The target is an OstA family protein from Legionella.

Target sequence: MLRFNNLKNYFLGITLFTIFFSKAFAYPHSEKIVNASSLAIKYSANSIINLPDKQGTLLKGNVKITINPLTYLSADKVLIKFADKKQKTIREFIIFGEGSLKKKQQVSHFKDGIYNLAKTKLTAEKIWQ

Starting minibinder sequence: SRYEVDFDDKAFSLKDLESGDEVYVDFKGFTEEEKQEFYKVAFNPEGQRELLRLGREAAEAAQ

Folding the sequences together gives this model.
Amino acid sequence: MLRFNNLKNYFLGITLFTIFFSKAFAYPHSEKIVNASSLAIKYSANSIINLPDKQGTLLKGNVKITINPLTYLSADKVLIKFADKKQKTIREFIIFGEGSLKKKQQVSHFKDGIYNLAKTKLTAEKIWQ
Amino acid sequence: SRYEVDFDDKAFSLKDLESGDEVYVDFKGFTEEEKQEFYKVAFNPEGQRELLRLGREAAEAAQ
Repeated sequence: MLRFNNLKNYFLGITLFTIFFSKAFAYPHSEKIVNASSLAIKYSANSIINLPDKQGTLLKGNVKITINPLTYLSADKVLIKFADKKQKTIREFIIFGEGSLKKKQQVSHFKDGIYNLAKTKLTAEKIWQ
Repeated sequence: SRYEVDFDDKAFSLKDLESGDEVYVDFKGFTEEEKQEFYKVAFNPEGQRELLRLGREAAEAAQ
């Protein structure tokens, strides 16, 4: 019973904000691109393999990535893709299998994800909590 | 990849990359409790499907 009451409440909230979203979606929106600073990004893993031919670094085992003090990625296997051949600027993280993304107090689990640093967006096959 | 998602204190967005359906929710005016209840929906497969349906229907009605 409580689950149905909670469901009704968030459907009412969703309906209200869907009307606002429809209006916002109808207006032109620029995607905000945040310049990713490599100075704020830290990572660790059991194995770190540089792949210069792919402009990337492969992380395997207990991968932990701190993008900034409020944003963390965790996974078992991640490929860091750089935007440049000198590997000074990270473009994205490619996560193989399951991973998790924490932004402030919210944690999202996902499967086979790509996290784009400039867009601050995650693409994935599945996303859950 | 099937879904593209972004979330923070201010907003949530979700896009189905196969259908092109999407939804954006601004949390302005949400209490913290309402935001937490929303996230239970947003990170649930059934909730994601409903949010995307509502976003599609609202976009069609606006045309």

Every structure and outcome here comes from computational prediction, and none is measured in a laboratory.

## Round 1: Y39F

The binder's Tyr39, in its first helix, rests against the target's Gln106. The substitution Y39F removes its hydroxyl group and leaves the ring.

The variant is a better predicted binder and becomes the running best. Phe39 still lies against Gln106, and the binder settles into a shifted pose. The ring seems sufficient for this contact, though the contacts do not explain why losing the hydroxyl helps.

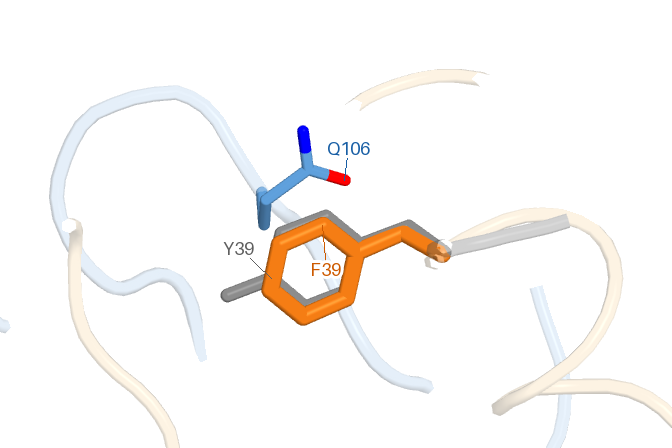
Y39F beside the target's Gln106, with the old binder overlaid on the new pose; the old side chain is gray, the new one orange and target residues blue. Only one of the repeated predictions is pictured each time, with dashes for its possible hydrogen bonds; the text goes by what most predictions agree on, which may be fewer bonds.

## Round 2: F7W, Q36T, E37F

Phe7, on the binder's first strand, nestles among the target's Leu101, Lys103, Gln106 and Ser108, and its backbone hydrogen-bonds to Lys103. In the first helix, Gln36 grazes the target's Gln106 and Glu37 grazes its Leu12.

The calculation strongly favors this combination, and all three substitutions are carried forward. The pose shifts, and neither Thr36 nor Phe37 holds a stable contact with the target. Trp7 keeps the contacts of Phe7 and adds a hydrogen bond to the backbone of Lys103. An indole offers both a broad ring and an NH donor, making Trp7 the likeliest contributor, although its share is not isolated.

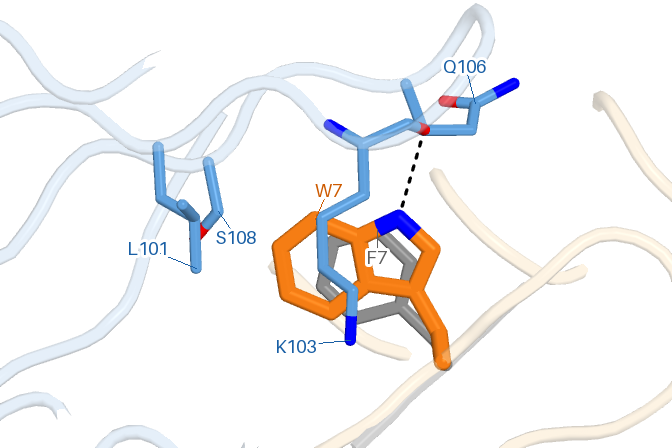
F7W among the target's Leu101, Lys103, Gln106 and Ser108.

## Round 3: V5I, D8E, F30Y

The binder's Val5 pairs its backbone with the target's Leu122, while its side chain meets Leu122 and Ile127. Further along the same strand, Asp8 forms a salt bridge with the target's Lys32. Phe30, in a binder loop, touches the target's Lys23.

Conservative as these substitutions are, the variant ranks far lower and is dropped. Ile5 keeps the same partners, Glu8 additionally reaches the target's Lys103 and Thr120, and Tyr30 loses hold of the target. The pose shifts, and the binder's Arg2 loses its hydrogen bonds to the target's Thr123. Longer side chains may displace the strand, so that a local gain costs contacts elsewhere.

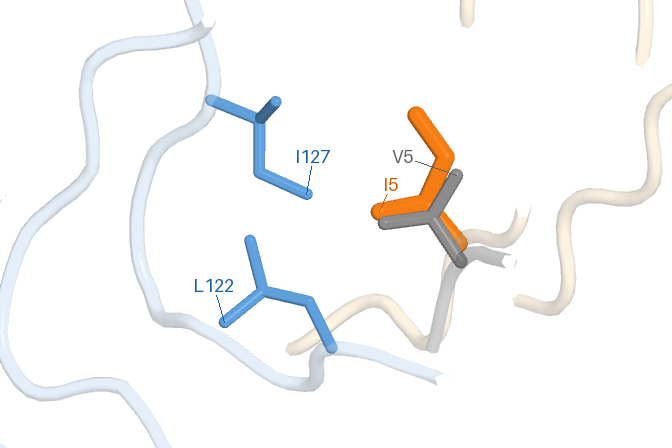
V5I next to the target's Leu122 and Ile127.

## Round 4: R2L, N44G, G55E

Arg2, near the binder's N-terminus, hydrogen-bonds to the target's Asp112 backbone and to Thr123, and lies along Ala124 and Glu125. The binder's Asn44, in a loop, brushes the target's Ile127, while Gly55, in the second helix, brushes Phe25 and Tyr27.

The result is a much poorer predicted binder, which is not kept. It cannot be placed reliably on the target, so there are no new contacts to read. Leucine cannot supply arginine's side-chain hydrogen bonds, and Glu55 may bring a charge too near aromatic rings. Either could contribute, as could the flexibility of Gly44.

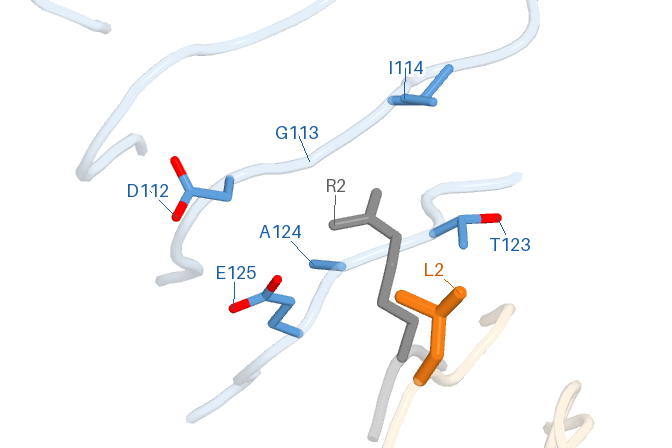
R2L with the target's Asp112, Gly113, Ile114, Thr123, Ala124 and Glu125.

## Round 5: R2S, Y24R, F39R

This round shortens the binder's Arg2, with its hydrogen bonds to the target's Asp112 and Thr123. It also replaces two binder rings: Tyr24, on the third strand against the target's His29, and Phe39, against its Gln106.

The variant is heavily disfavored by the calculation, leaving the running best in place. No dependable arrangement of the complex emerges. Serine is probably too short to stand in for Arg2, and flexible, charged arginines may be poor replacements for flat rings, but these effects cannot be separated.

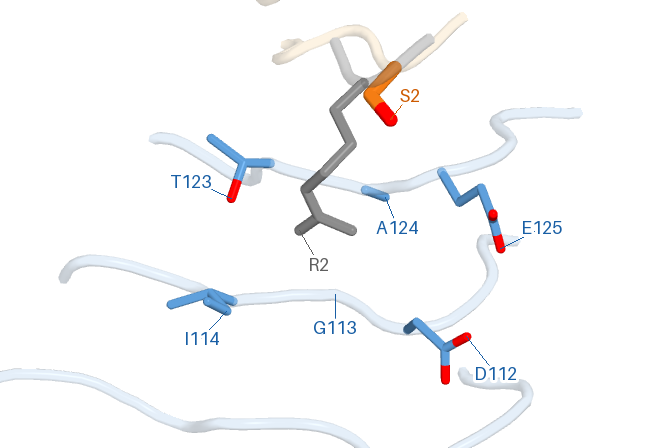
R2S, overlaid on the earlier design's pose, with the target's Asp112, Gly113, Ile114, Thr123, Ala124 and Glu125.

## Round 6: F39L

Here the binder's Phe39, lying against the target's Gln106, alone changes to leucine, which is hydrophobic but not aromatic.

The design ranks worse, so Phe39 stays. Leu39 still reaches Gln106, but the binder's Trp7 loses its hydrogen bond to the backbone of the target's Lys103. Since positions 7 and 39 both touch Gln106, the phenyl ring may help hold this corner in a geometry that suits the indole. Hydrophobicity alone appears insufficient.

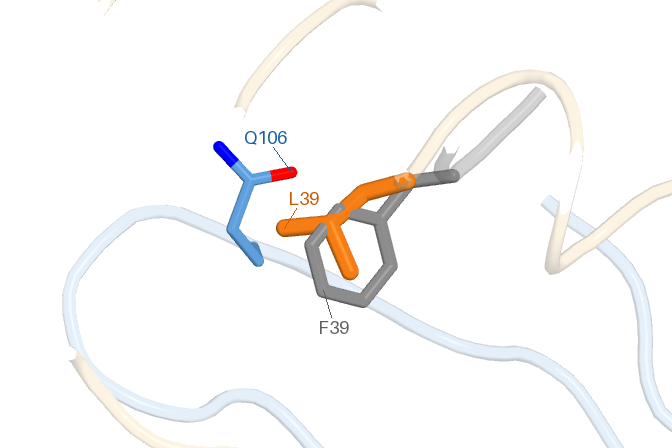
F39L beside the target's Gln106.

## Round 7: V23E, V25Y, E34W

On the binder's third strand, Val23 sits against the target's Phe25, and Val25 just reaches the same ring. The binder's Glu34, in the first helix, has no lasting target contact.

This variant ranks much lower and is set aside. Its position on the target is uncertain. Glu23 would put a charge against a nonpolar ring, and the bulk of Tyr25 or Trp34 could crowd the interface or the binder's own fold.

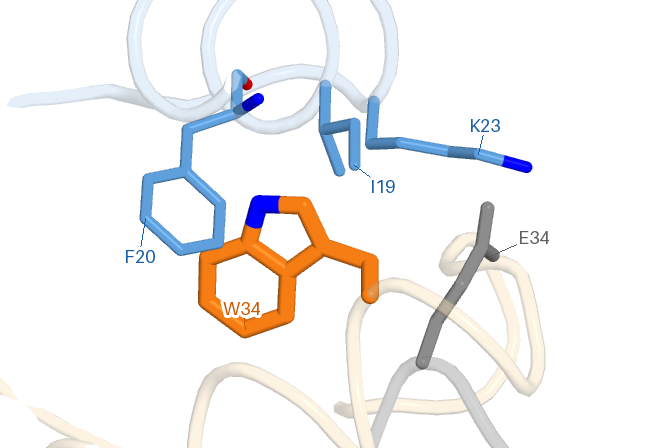
E34W, overlaid on the earlier design's pose, near the target's Ile19, Phe20 and Lys23.

## Round 8: D16N, S19T, F37E

The binder's Asp16 lies on the second strand, Ser19 in the following loop and Phe37 in the first helix. None touches the target consistently. F37E restores the starting residue.

The calculation favors the variant, which takes over as the running best with all three substitutions. The new residues also stay clear of the target, and the binder's Arg2 loses its hydrogen bond to the backbone of the target's Thr123, so the contacts do not account for the gain. Glutamate may simply suit an exposed helix position better than phenylalanine does.

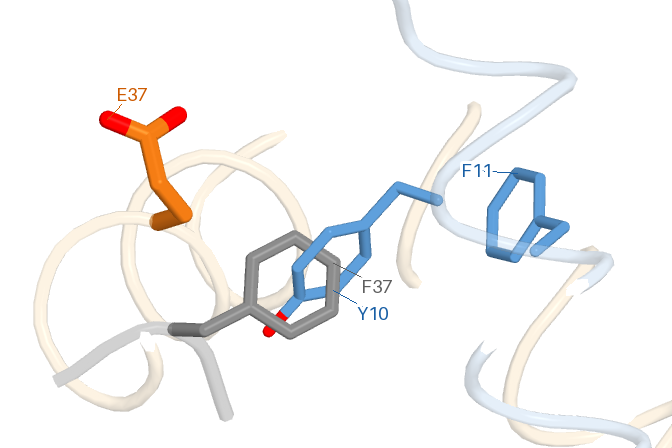
F37E near the target's Tyr10 and Phe11.

## Round 9: D9W, F43D, A58M

The binder's Asp9, in a loop, forms a salt bridge with the target's Lys104. Phe43, in another loop, lies against the target's Ser108, Ile127, Trp128 and Gln129, and shares a backbone hydrogen bond with Gln129. Ala58, in the second helix, touches the target's Phe25.

Together the substitutions give a far poorer predicted binder, and they are discarded. The prediction yields no trustworthy placement. Trp9 cannot form the salt bridge, Asp43 brings a charge to a partly hydrophobic patch, and Met58 needs more room than alanine. Any of these might matter.

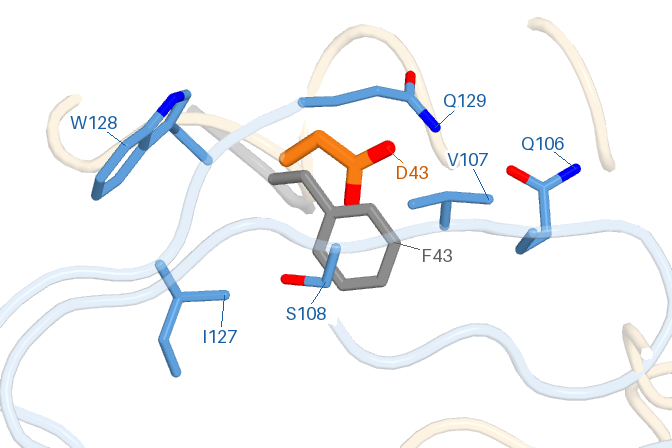
F43D, overlaid on the earlier design's pose, with the target's Gln106, Val107, Ser108, Ile127, Trp128 and Gln129.

## Round 10: D6H, F39Q, N44F

Asp6, on the binder's first strand, forms a salt bridge with the target's Lys103, hydrogen-bonds to Thr120 and lies against Thr120 and Lys121. The binder's Phe39 meets the target's Gln106, and Asn44 skims its Ile127.

The variant ranks far worse, and the running best stands. Where it would sit on the target is unresolved. Histidine removes a negative charge from a lysine-rich site, and Gln39 lacks the ring that round 6 suggests is useful. The part played by Phe44 is unknown.

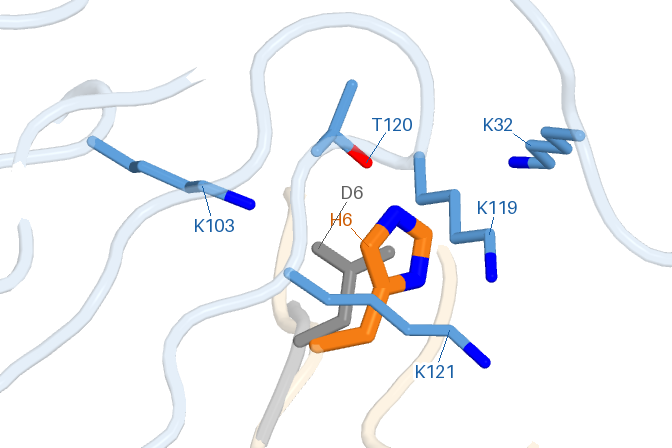
D6H, overlaid on the earlier design's pose, with the target's Lys32, Lys103, Lys119, Thr120 and Lys121.

## Round 11: F43Q

The binder's Phe43, whose contacts span the target's Ser108, Ile127, Trp128 and Gln129, now changes on its own to a polar, uncharged glutamine.

This single substitution is strongly disfavored and is not retained. Gln43 keeps the backbone hydrogen bond and contact with Gln129 and gains a hydrogen bond to Ser108, but no longer touches Ile127 or Trp128. Covering those hydrophobic residues appears to be worth much more than the added polar contact, which also fits the result with Asp43.

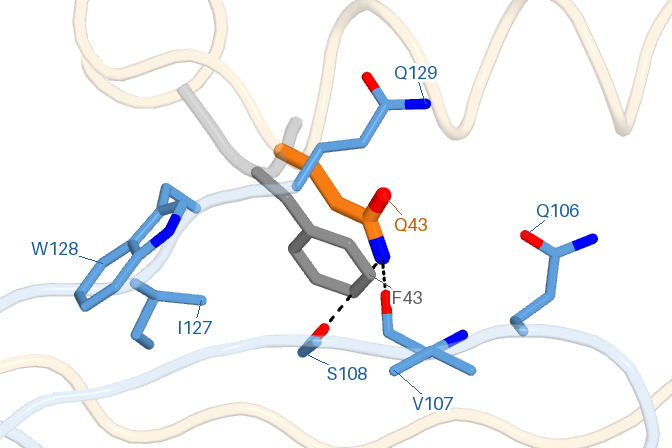
F43Q among the target's Gln106, Val107, Ser108, Ile127, Trp128 and Gln129.

## Round 12: F38W, L54V, A58G

Neither the binder's Phe38, in the first helix, nor its Leu54, in the second, keeps a regular contact with the target. Its Ala58 rests on the target's Phe25.

The variant ranks about level with the running best and does not replace it. Trp38 remains away from the target, Val54 picks up the target's Phe17, and Gly58 trades Phe25 for a faint contact with Tyr27. These positions may be tolerant, or small gains and losses may cancel.

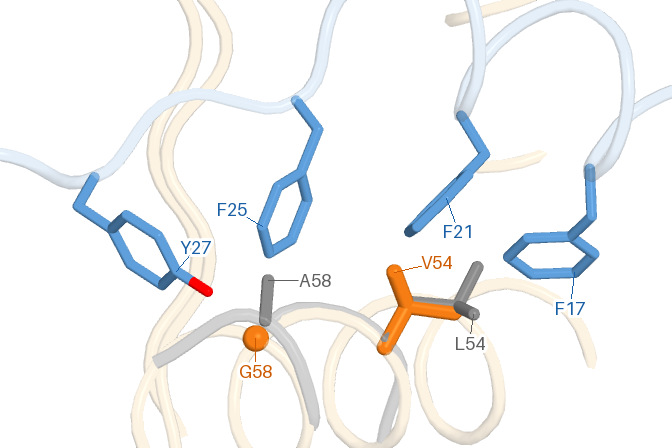
L54V and A58G, with the old binder overlaid on the new pose, near the target's Phe17, Phe21, Phe25 and Tyr27.

## Round 13: Y3R, D6N, Y24N

The binder's Tyr3 pairs its backbone with the target's Ala124 at the start of the first strand. Asp6 engages the target's Lys103, Thr120 and Lys121, and Tyr24 lies against its His29.

The calculation disfavors this set by a wide margin, and it goes no further. No convincing docked structure is found. Asn6 keeps aspartate's shape without its charge, so the lost salt bridge is a plausible cause. Two aromatic rings disappear as well, however, and their loss could weaken the interface or the fold.

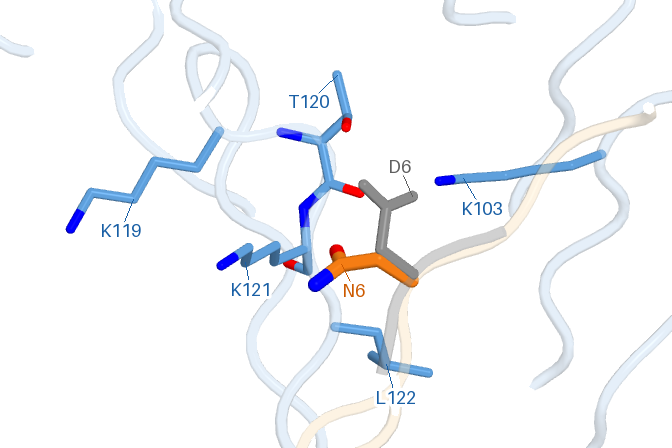
D6N, overlaid on the earlier design's pose, with the target's Lys103, Lys119, Thr120, Lys121 and Leu122.

## Round 14: V5M

The binder's Val5, backbone-paired with the target's Leu122 and tucked against Leu122 and Ile127, becomes a longer, unbranched methionine.

The variant is a poorer predicted binder, so Val5 remains. Met5 preserves the backbone bond and touches Ile127, but its side chain leaves Leu122. Some contacts appear elsewhere, while the binder's Glu4 and Leu17 lose the target's Thr123, and Trp7 loses the target's Ser108. Together with the Ile5 variant, this suggests a site sized for compact valine.

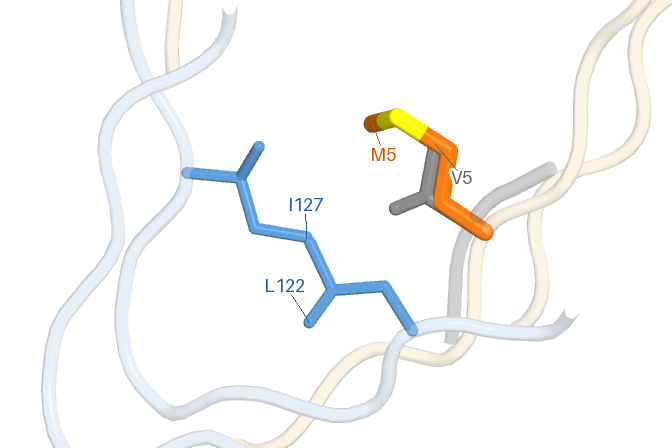
V5M next to the target's Leu122 and Ile127.

## Round 15: W7D

The binder's Trp7 lies among the target's Leu101, Lys103, Gln106 and Ser108 and hydrogen-bonds with Lys103. This substitution puts a small acidic residue in its place.

The design falls far lower in the ranking, and Trp7 is kept. Asp7 retains only the hydrogen bond from its backbone to Lys103. The pose shifts, and although the binder's Ser1 gains a hydrogen bond to the target's Glu125, Val5 loses its side-chain contact with the target's Leu122 and Asp6 its hydrogen bond to Thr120. Despite the nearby lysine, this site seems to need a large ring that helps seat the whole strand.

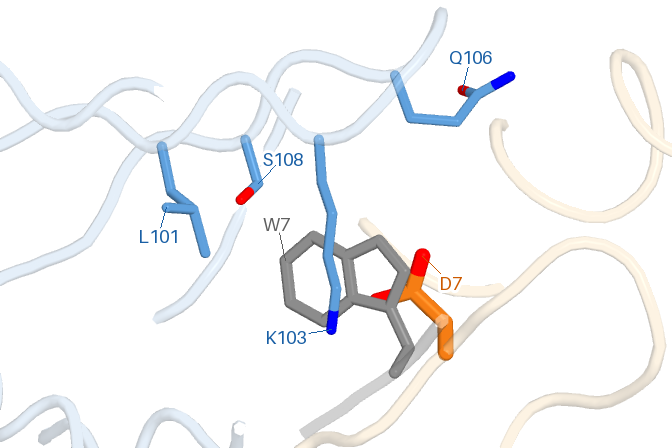
W7D among the target's Leu101, Lys103, Gln106 and Ser108.

## Round 16: D6S, N44D, L54E

The binder's Asp6 holds its salt bridge to the target's Lys103, along with contacts to Thr120 and Lys121. Asn44 lightly touches the target's Ile127, and Leu54 has no persistent partner on the target.

The variant ranks worse and is not adopted. Ser6 hydrogen-bonds to the backbone of Thr120 and still touches Lys121, but the salt bridge is gone. Asp44 has no stable target contact, and Glu54 meets the target's Phe21. Every variant that removes the charge at position 6 ranks lower, which points to the salt bridge, though each carries other substitutions too.

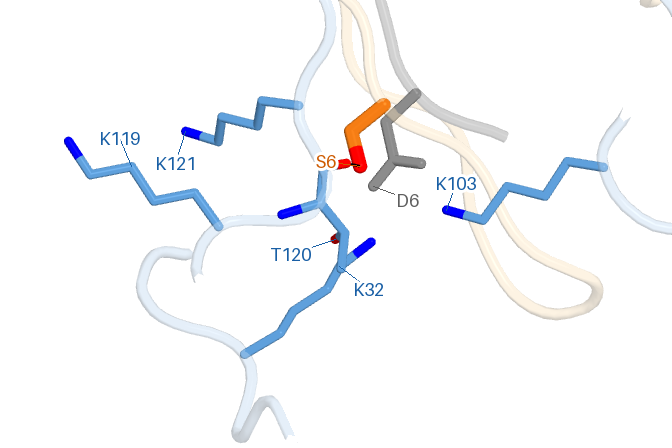
D6S with the target's Lys32, Lys103, Lys119, Thr120 and Lys121.

## The final design

The overall best is the design from round 8, which differs from the start by F7W, D16N, S19T, Q36T and Y39F. It is a far better predicted binder than the starting design, and its interface is modelled with confidence.

Final sequence: SRYEVDWDDKAFSLKNLETGDEVYVDFKGFTEEEKTEFFKVAFNPEGQRELLRLGREAAEAAQ

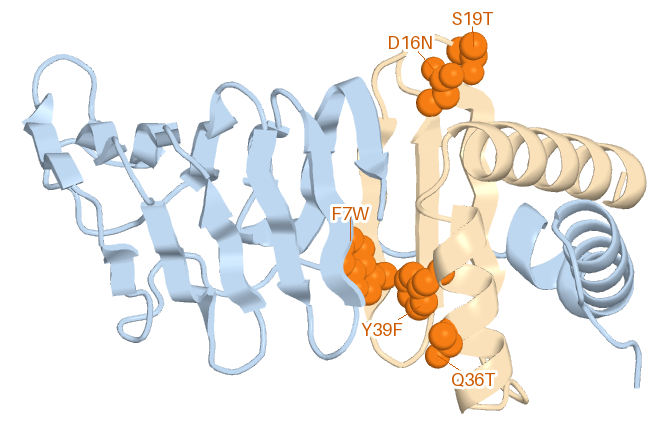
The final complex, with the target pale blue, the binder pale orange and side chains that differ from the start as orange spheres.

## What the target wants

The predictions favor a binder whose first strand pairs with the target's backbone, Tyr3 with Ala124 and Val5 with Leu122. Single substitutions give the clearest preferences for binder side chains. Position 5 favors compact valine against the target's Leu122 and Ile127. Position 7 favors a large aromatic, with tryptophan also able to hydrogen-bond to the target's Lys103 backbone. Phenylalanine is preferred at 39, against the target's Gln106, and at 43, over its Ile127 and Trp128.

Around this core, the favored design pairs the binder's Glu4, Asp6, Asp8 and Asp9 with the target's Lys121, Lys103, Lys32 and Lys104, respectively. The binder's Arg2 reaches the target's Asp112 and Glu125, while Val23 and Tyr24 meet its Phe25 and His29. These preferences are less certain, because none is tested alone.

The predictions argue against small or polar replacements for the rings at 7 and 43, leucine at 39 and longer side chains at 5. More tentatively, they disfavor removing the charge at 2 or 6. A new hydrogen bond is unlikely to be favored when it costs well-fitted hydrophobic packing.